User: The only histidine in UPF0148 protein YN1551_1488, from Saccharolobus islandicus, sits in a loop at the site covered by a 64-residue minibinder.

Target: MTNESEVGVKKAAELLRQGATMLEEACPICKMPLFKLKNGDVVCPVHGKVYIVKSDDEEKIVKRNLQLDEIESILIDGLYLSAKKMKEDPLDSERIIQIIRYLDALERLRKIKINSSE

Starting binder: VKLIRSKPYKNEFSPEEREKIYKTIFEKFIQAGFSEKEAEKYSSKMLKIMEKNPSPPRFIYENQ

Here is the predicted structure of the unmutated complex.
């Protein structure tokens, strides 16, 4: 039993107290049981959120959705940086245009994500 | 985001390793405030799952 496994057991106990269900599947990295949270997420107590996929088609869908989530995070970071820089010159029309473009990109991305999940 | 595909492997615990792992898990559940019955139940189940040679579903992780 490694130190990581002991930390994992502590976290597993916390998950169980929060109402999580211990699954029959084990994490392929550390062999700890996976847990299904009340919100439906499946997690390894040590390695975090996990998606179990049973086919190539399911894998492609999950991978695509995770990539879209990553792109969204990048766009939000860019929007945030642009907004912070606008403090230096609130009337900079090029900065305002950049912010609008980020918002438009995020709106388009959300529509893509919704269509993908249907 | 990290894609990990499970592979079959053998996981064999000696009787001494099994007992040590069980005791460690049990004590952690007791420390977390579980009853002795709950601690025994969850520790036994966790050990059984950790000993399994896993079936081969595929896993995708969102960890860092």
């Amino acid at each position: 039993m490694t130190n990581e496994s002991e930390v994992g057991v502590k976290k597993a106990a916390e998950l169980l107290r929060q109402g999580a269900t211990m699954l029959e599947e084990a994490c392929p990295i550390c062999k700890m049981p996976l847990f299904k949270l009340k919100n439906g997420d499946v997690v390894c107590p040590v390695h975090g959120k996990v998606y179990i996929v049973k086919s190539d088609d399911e894998e492609k869908i999950v991978k695509r959705n995770l990539q879209l989530d990553e792109i969204e995070s990048i766009l939000i970071d860019g929007l945030y940086l642009s907004a912070k820089k606008m403090k230096e010159d609130p009337l900079d029309s090029e900065r305002i245009i950049q912010i609008i473009r980020y918002l438009d990109a995020l709106e388009r991305l959300r529509k893509i994500k919704i269509n993908s999940s249907e | 985001v990290k894609l990990i595909r499970s592979k079959p492997y053998k996981n064999e615990f000696s009787p001494e390793e099994r007992e040590k792992i069980y005791k460690t898990i049990f004590e952690k559940f007791i420390q977390a405030g579980f009853s002795e019955k709950e601690a025994e139940k969850y520790s036994s189940k966790m050990l059984k799952i950790m000993e399994k040679n896993p079936s081969p579903p595929r896993f995708i992780y969102e960890n860092q």

How do they meet?

Expert: That histidine, target H47, touches binder Y61. The binder's second strand pairs with the target around Y51, while its helices cover target V9, L16, M22 and P33. Every structure and binding outcome here comes from computation, not measurement.

User: The first trial is F59->Y, in the binder's second strand, where phenylalanine touches target P28, L34, V50 and I52. Does it improve binding, or is it a liability?

Expert: It improves predicted binding and becomes the baseline. Tyrosine keeps those contacts and hydrogen-bonds to the target's A26 backbone, which may explain the gain.

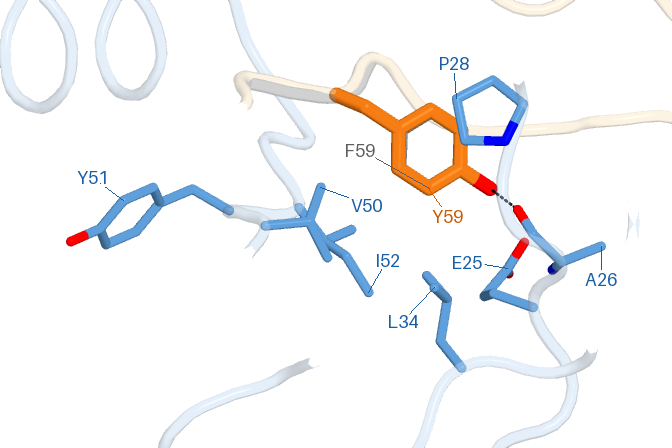
F59->Y near target A26, P28 and I52, with the old side chain gray, the new one orange and target residues blue. Throughout, dashed lines are the polar contacts of just the one model drawn; the text follows the consensus of the predictions, so the two can differ.

User: Does Y59->N, replacing that ring and its hydroxyl, raise, lower or preserve binding?

Expert: It lowers predicted binding sharply, so Y59 stays. No reliable pose emerges. Small, polar asparagine probably cannot cover this hydrophobic patch.

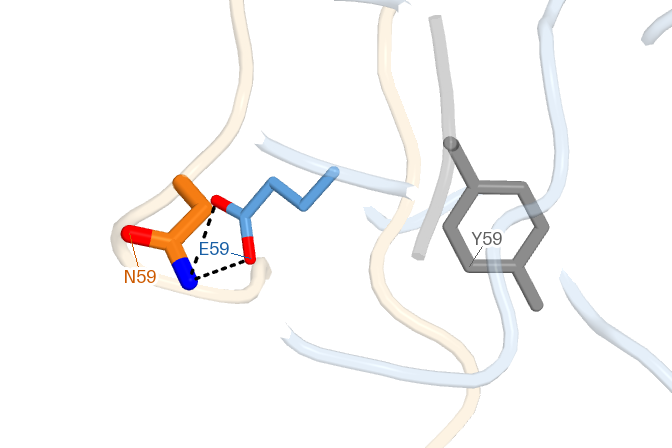
Y59->N with target E59, the old binder laid onto the new pose.

User: Binder T24, in the first helix, touches target M1 and E6; Y42, in the second, meets target L16 and M22; loop residue P57 meets target E25 and I52. Does binding survive T24->I/Y42->H/P57->Y intact?

Expert: Yes, and it is predicted to improve, making this the baseline. I24 keeps both target neighbours, H42 keeps only L16, and Y57 lies against target I52 and K54. Binder Y59 loses its hydrogen bond. No single change can take the credit.

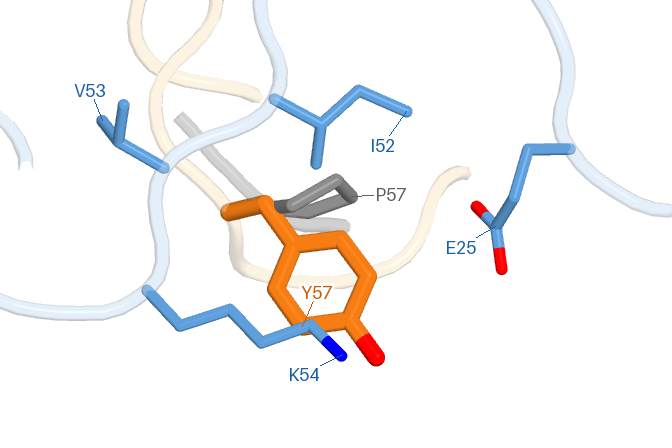
P57->Y beside target E25, I52 and K54.

User: Y61, in the second strand, contacts target C27, I29, H47 and V50. What is the impact of Y61->F?

Expert: Computed binding strength is essentially unaffected, and Y61 stays. Phenylalanine holds the same partners and adds target P28, suggesting the hydroxyl is dispensable.

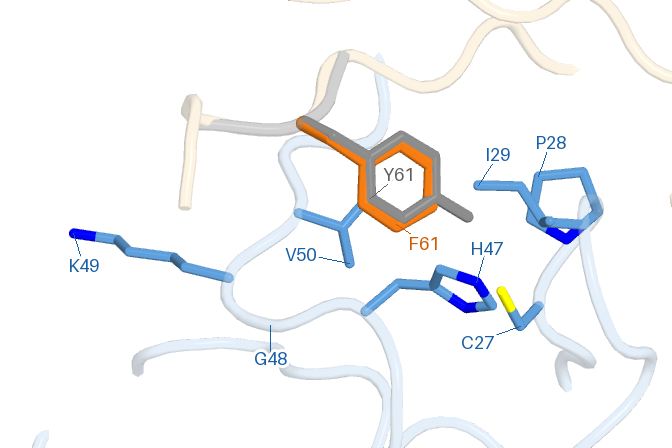
Y61->F among target C27, P28, I29, H47 and V50.

User: Binder Y59 now rests on target P28, V50 and I52. Is the reversal Y59->F an improvement or a liability?

Expert: Neither; the prediction is neutral, and the baseline keeps tyrosine. Phenylalanine retains those contacts and adds target E25 and L34. With the hydrogen bond already gone, the hydroxyl probably has little left to offer.

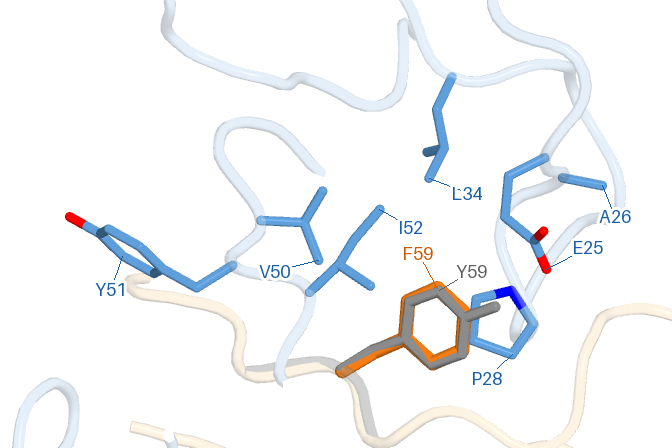
Y59->F near target P28, L34, V50 and I52.

User: Binder loop residue E62 pairs with the backbone of target K49, hydrogen-bonds to Y51, touches L66 and lies near D69. Does E62->P raise, lower or preserve binding?

Expert: It raises predicted binding and joins the baseline. Proline gives up those hydrogen bonds and nestles against target K49, Y51 and L66. Relieving repulsion from target D69 may help, as may stiffening the backbone.

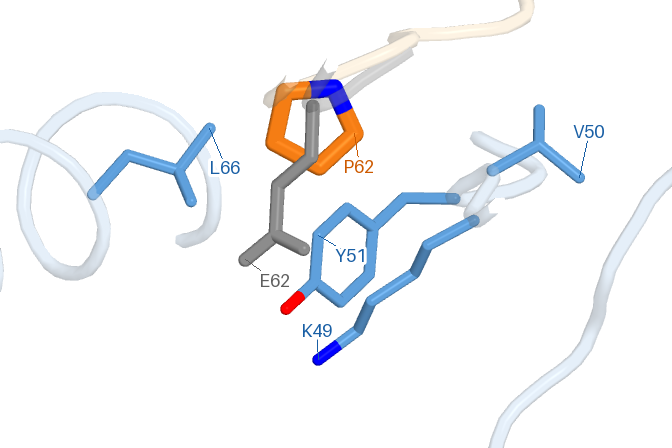
E62->P against target K49, Y51 and L66.

User: M46, in the second helix, contacts target V9, M22, M32 and P33. Does binding survive M46->W?

Expert: Yes, it is modelled as intact, though M46 stays. Tryptophan also reaches target A12, so this hydrophobic patch seems to accept extra bulk without rewarding it.

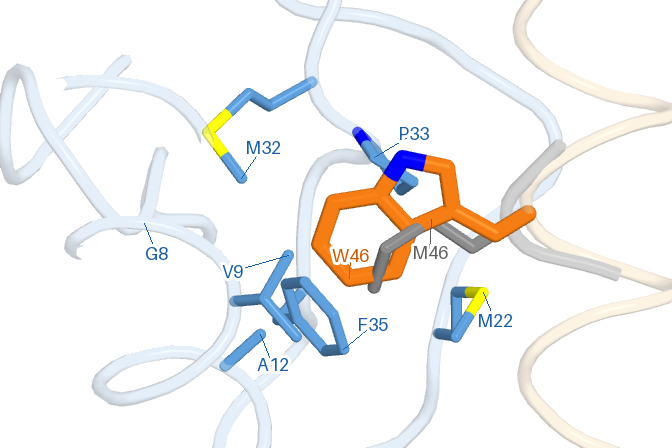
M46->W among target V9, A12, M22, M32 and P33.

User: I21, in the first helix, touches target M1. How does I21->M affect binding strength?

Expert: Predicted strength is about the same, and I21 remains. Methionine touches the same residue, so either nonpolar side chain apparently serves.

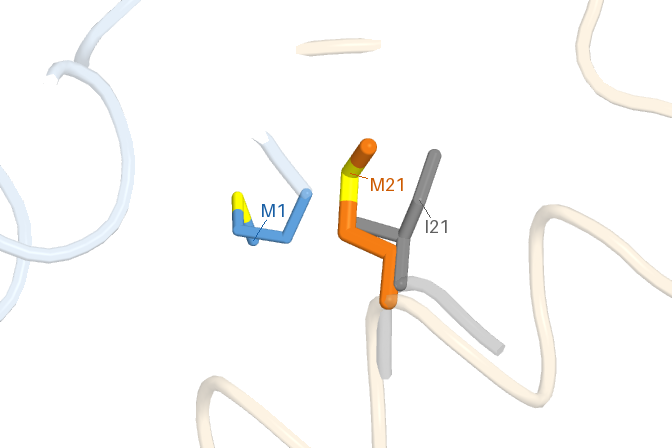
I21->M beside target M1.

User: Binder Y57 lies against target E25, I52 and K54. Does Y57->G help or hurt?

Expert: Neither, by the prediction, so Y57 stays. Glycine makes no lasting target contact, which suggests this ring contributes little.

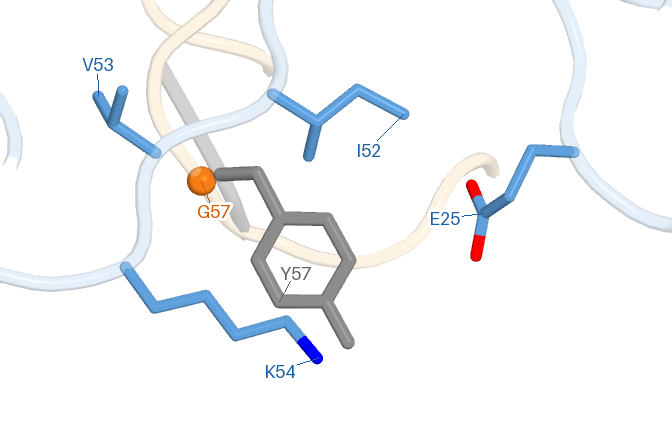
Y57->G near target E25, I52 and K54.

User: Binder loop residue G33 makes a backbone hydrogen bond to target R17. I49, in the second helix, touches target M22, E24, A26 and P33, and Y61 sits among target C27, P28, I29, H47 and V50. Does G33->W/I49->Y/Y61->W raise, lower or preserve binding?

Expert: It lowers predicted binding greatly, and the baseline stands. W33 keeps the bond, Y49 trades target A26 for L23, and W61 adds target C44, G48 and K49. However, the first helix loses contacts with target M1 and its salt bridge to target E6. The combined bulk may shift the binder.

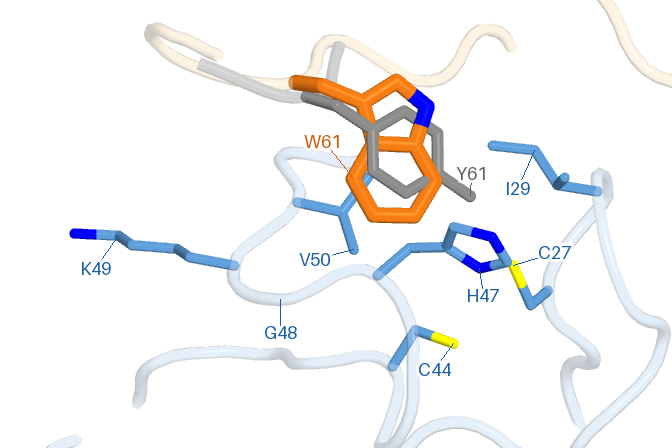
Y61->W among target C27, I29, C44, H47 and V50.

User: Binder K28 makes that salt bridge and touches target V9. Does binding survive K28->H?

Expert: Yes, it is expected to remain intact; K28 stays. Histidine contacts target E6, V9 and K10 without the salt bridge, so that charge pair appears optional.

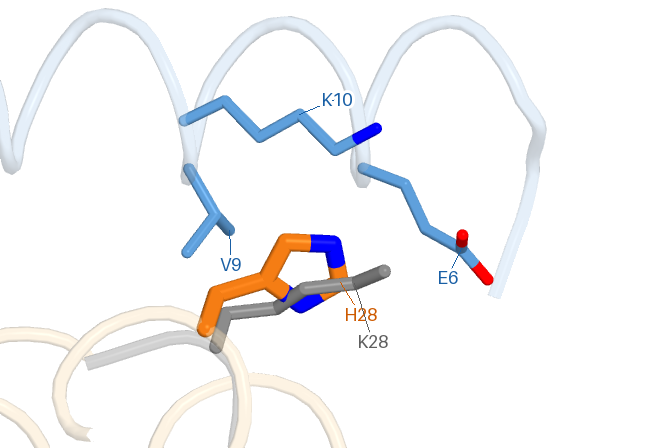
K28->H beside target E6, V9 and K10.

User: Binder I24 touches target M1 and E6, loop residue F34 meets target A13, L16 and R17, and H42 meets target L16. What is the impact of I24->W/F34->W/H42->M?

Expert: Predicted binding strength decreases, so none is kept. W24 adds target S5 and V9, but W34 retains only L16, and M42 merely grazes target L16 and M22. A poorer fit along the target helix is plausible, though the trial cannot separate the changes.

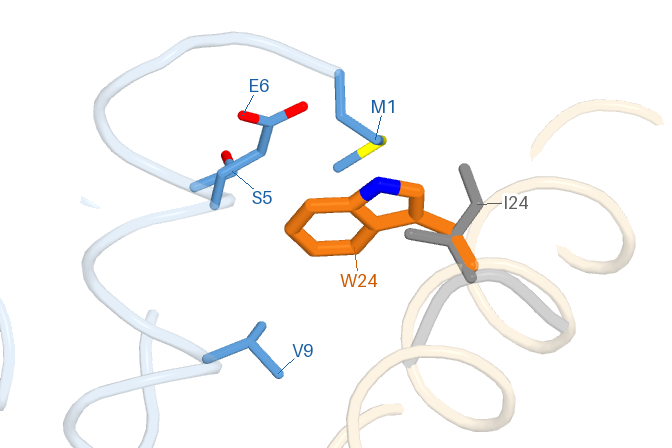
I24->W near target M1, S5, E6 and V9.

User: Binder I49 covers the patch around target M22 and P33, neighbouring M50 brushes target K31 and P33, and terminal Q64 hydrogen-bonds to the target's H47 backbone. Is I49->Y/M50->D/Q64->T an improvement or a liability?

Expert: It is a large predicted liability, and the baseline holds. Y49 adds hydrogen bonds to the backbone of target L23 and E24, while D50 and T64 have no stable target contact. Contacts with target E6 are lost too. Crowding by tyrosine or a poorly placed aspartate charge could contribute.

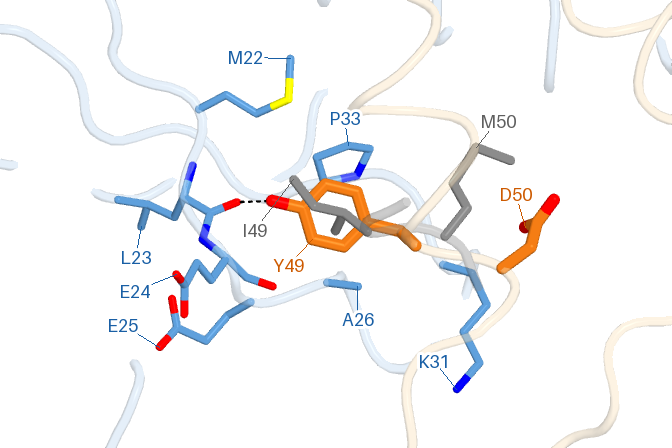
I49->Y/M50->D near target M22, L23, E24, K31 and P33.

User: Binder G33 bonds to target R17, M46 touches target V9, M22, M32 and P33, and P62 meets target K49, Y51 and L66. Does G33->Y/M46->V/P62->W raise, lower or preserve binding?

Expert: It lowers computed binding substantially and is dropped. Y33 keeps the bond, V46 loses target V9 and M32, and W62 restores backbone pairing with target K49 while trading Y51 for D69. Valine may underfill its patch, or the new rings may fit badly.

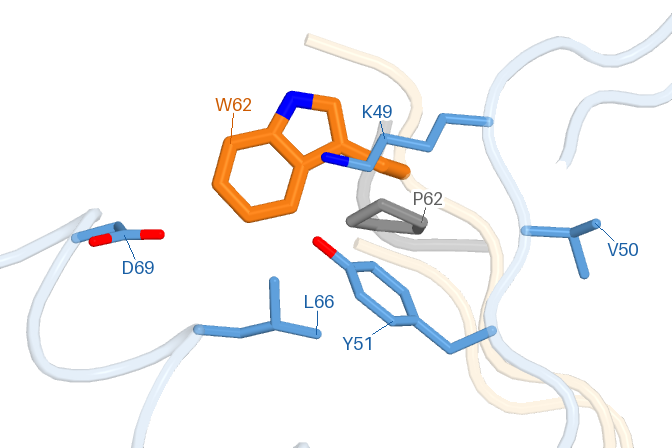
P62->W near target K49, Y51, L66 and D69.

User: Does binding survive Y57->L, replacing the ring against target E25, I52 and K54?

Expert: Yes, predicted binding is intact, and Y57 stays. Leucine touches only target I52. As with glycine, the position looks tolerant.

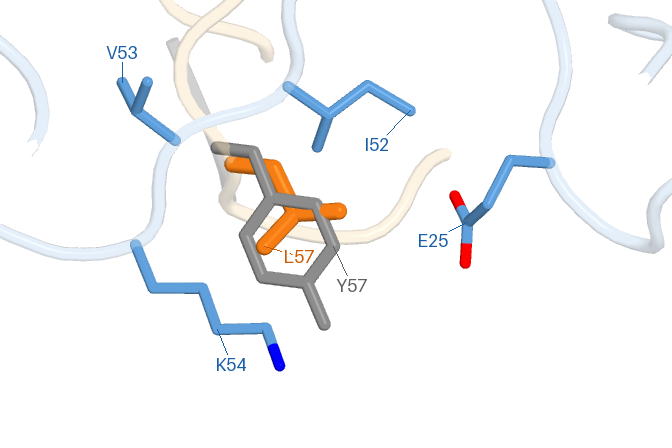
Y57->L near target E25, I52 and K54.

User: Which design is best overall?

Expert: The baseline carrying T24->I/Y42->H/P57->Y/F59->Y/E62->P. Its predicted binding is far better than the starting binder's, with moderate confidence in the modelled interface.

Final binder: VKLIRSKPYKNEFSPEEREKIYKIIFEKFIQAGFSEKEAEKHSSKMLKIMEKNPSPYRYIYPNQ

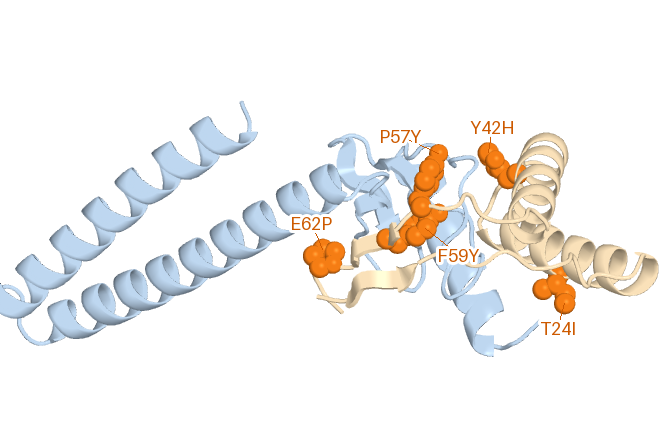
The final complex, with the target pale blue, the binder pale orange and side chains that differ from the start as orange spheres.

User: What does this target want from a binder?

Expert: The predictions favor a strand paired with target Y51 and V53, carrying an aromatic ring at binder position 59 against target P28, V50 and I52. Tyrosine or phenylalanine suits position 61, beside the target's histidine, and proline is preferred to glutamate at 62. Elsewhere, the best model covers the target's hydrophobic surface with binder I24, F29, F34, M46 and I49, though their individual contributions are unresolved. Binder position 57 is permissive, while 21 accepts methionine, 28 histidine and 46 tryptophan.

The predictions disfavor asparagine at 59, and the combinations that put large rings at 33, tyrosine at 49 or tryptophan at 34, although none of those rings is tested alone. Extra local contacts appear to be worth little when the binder loses its fit elsewhere.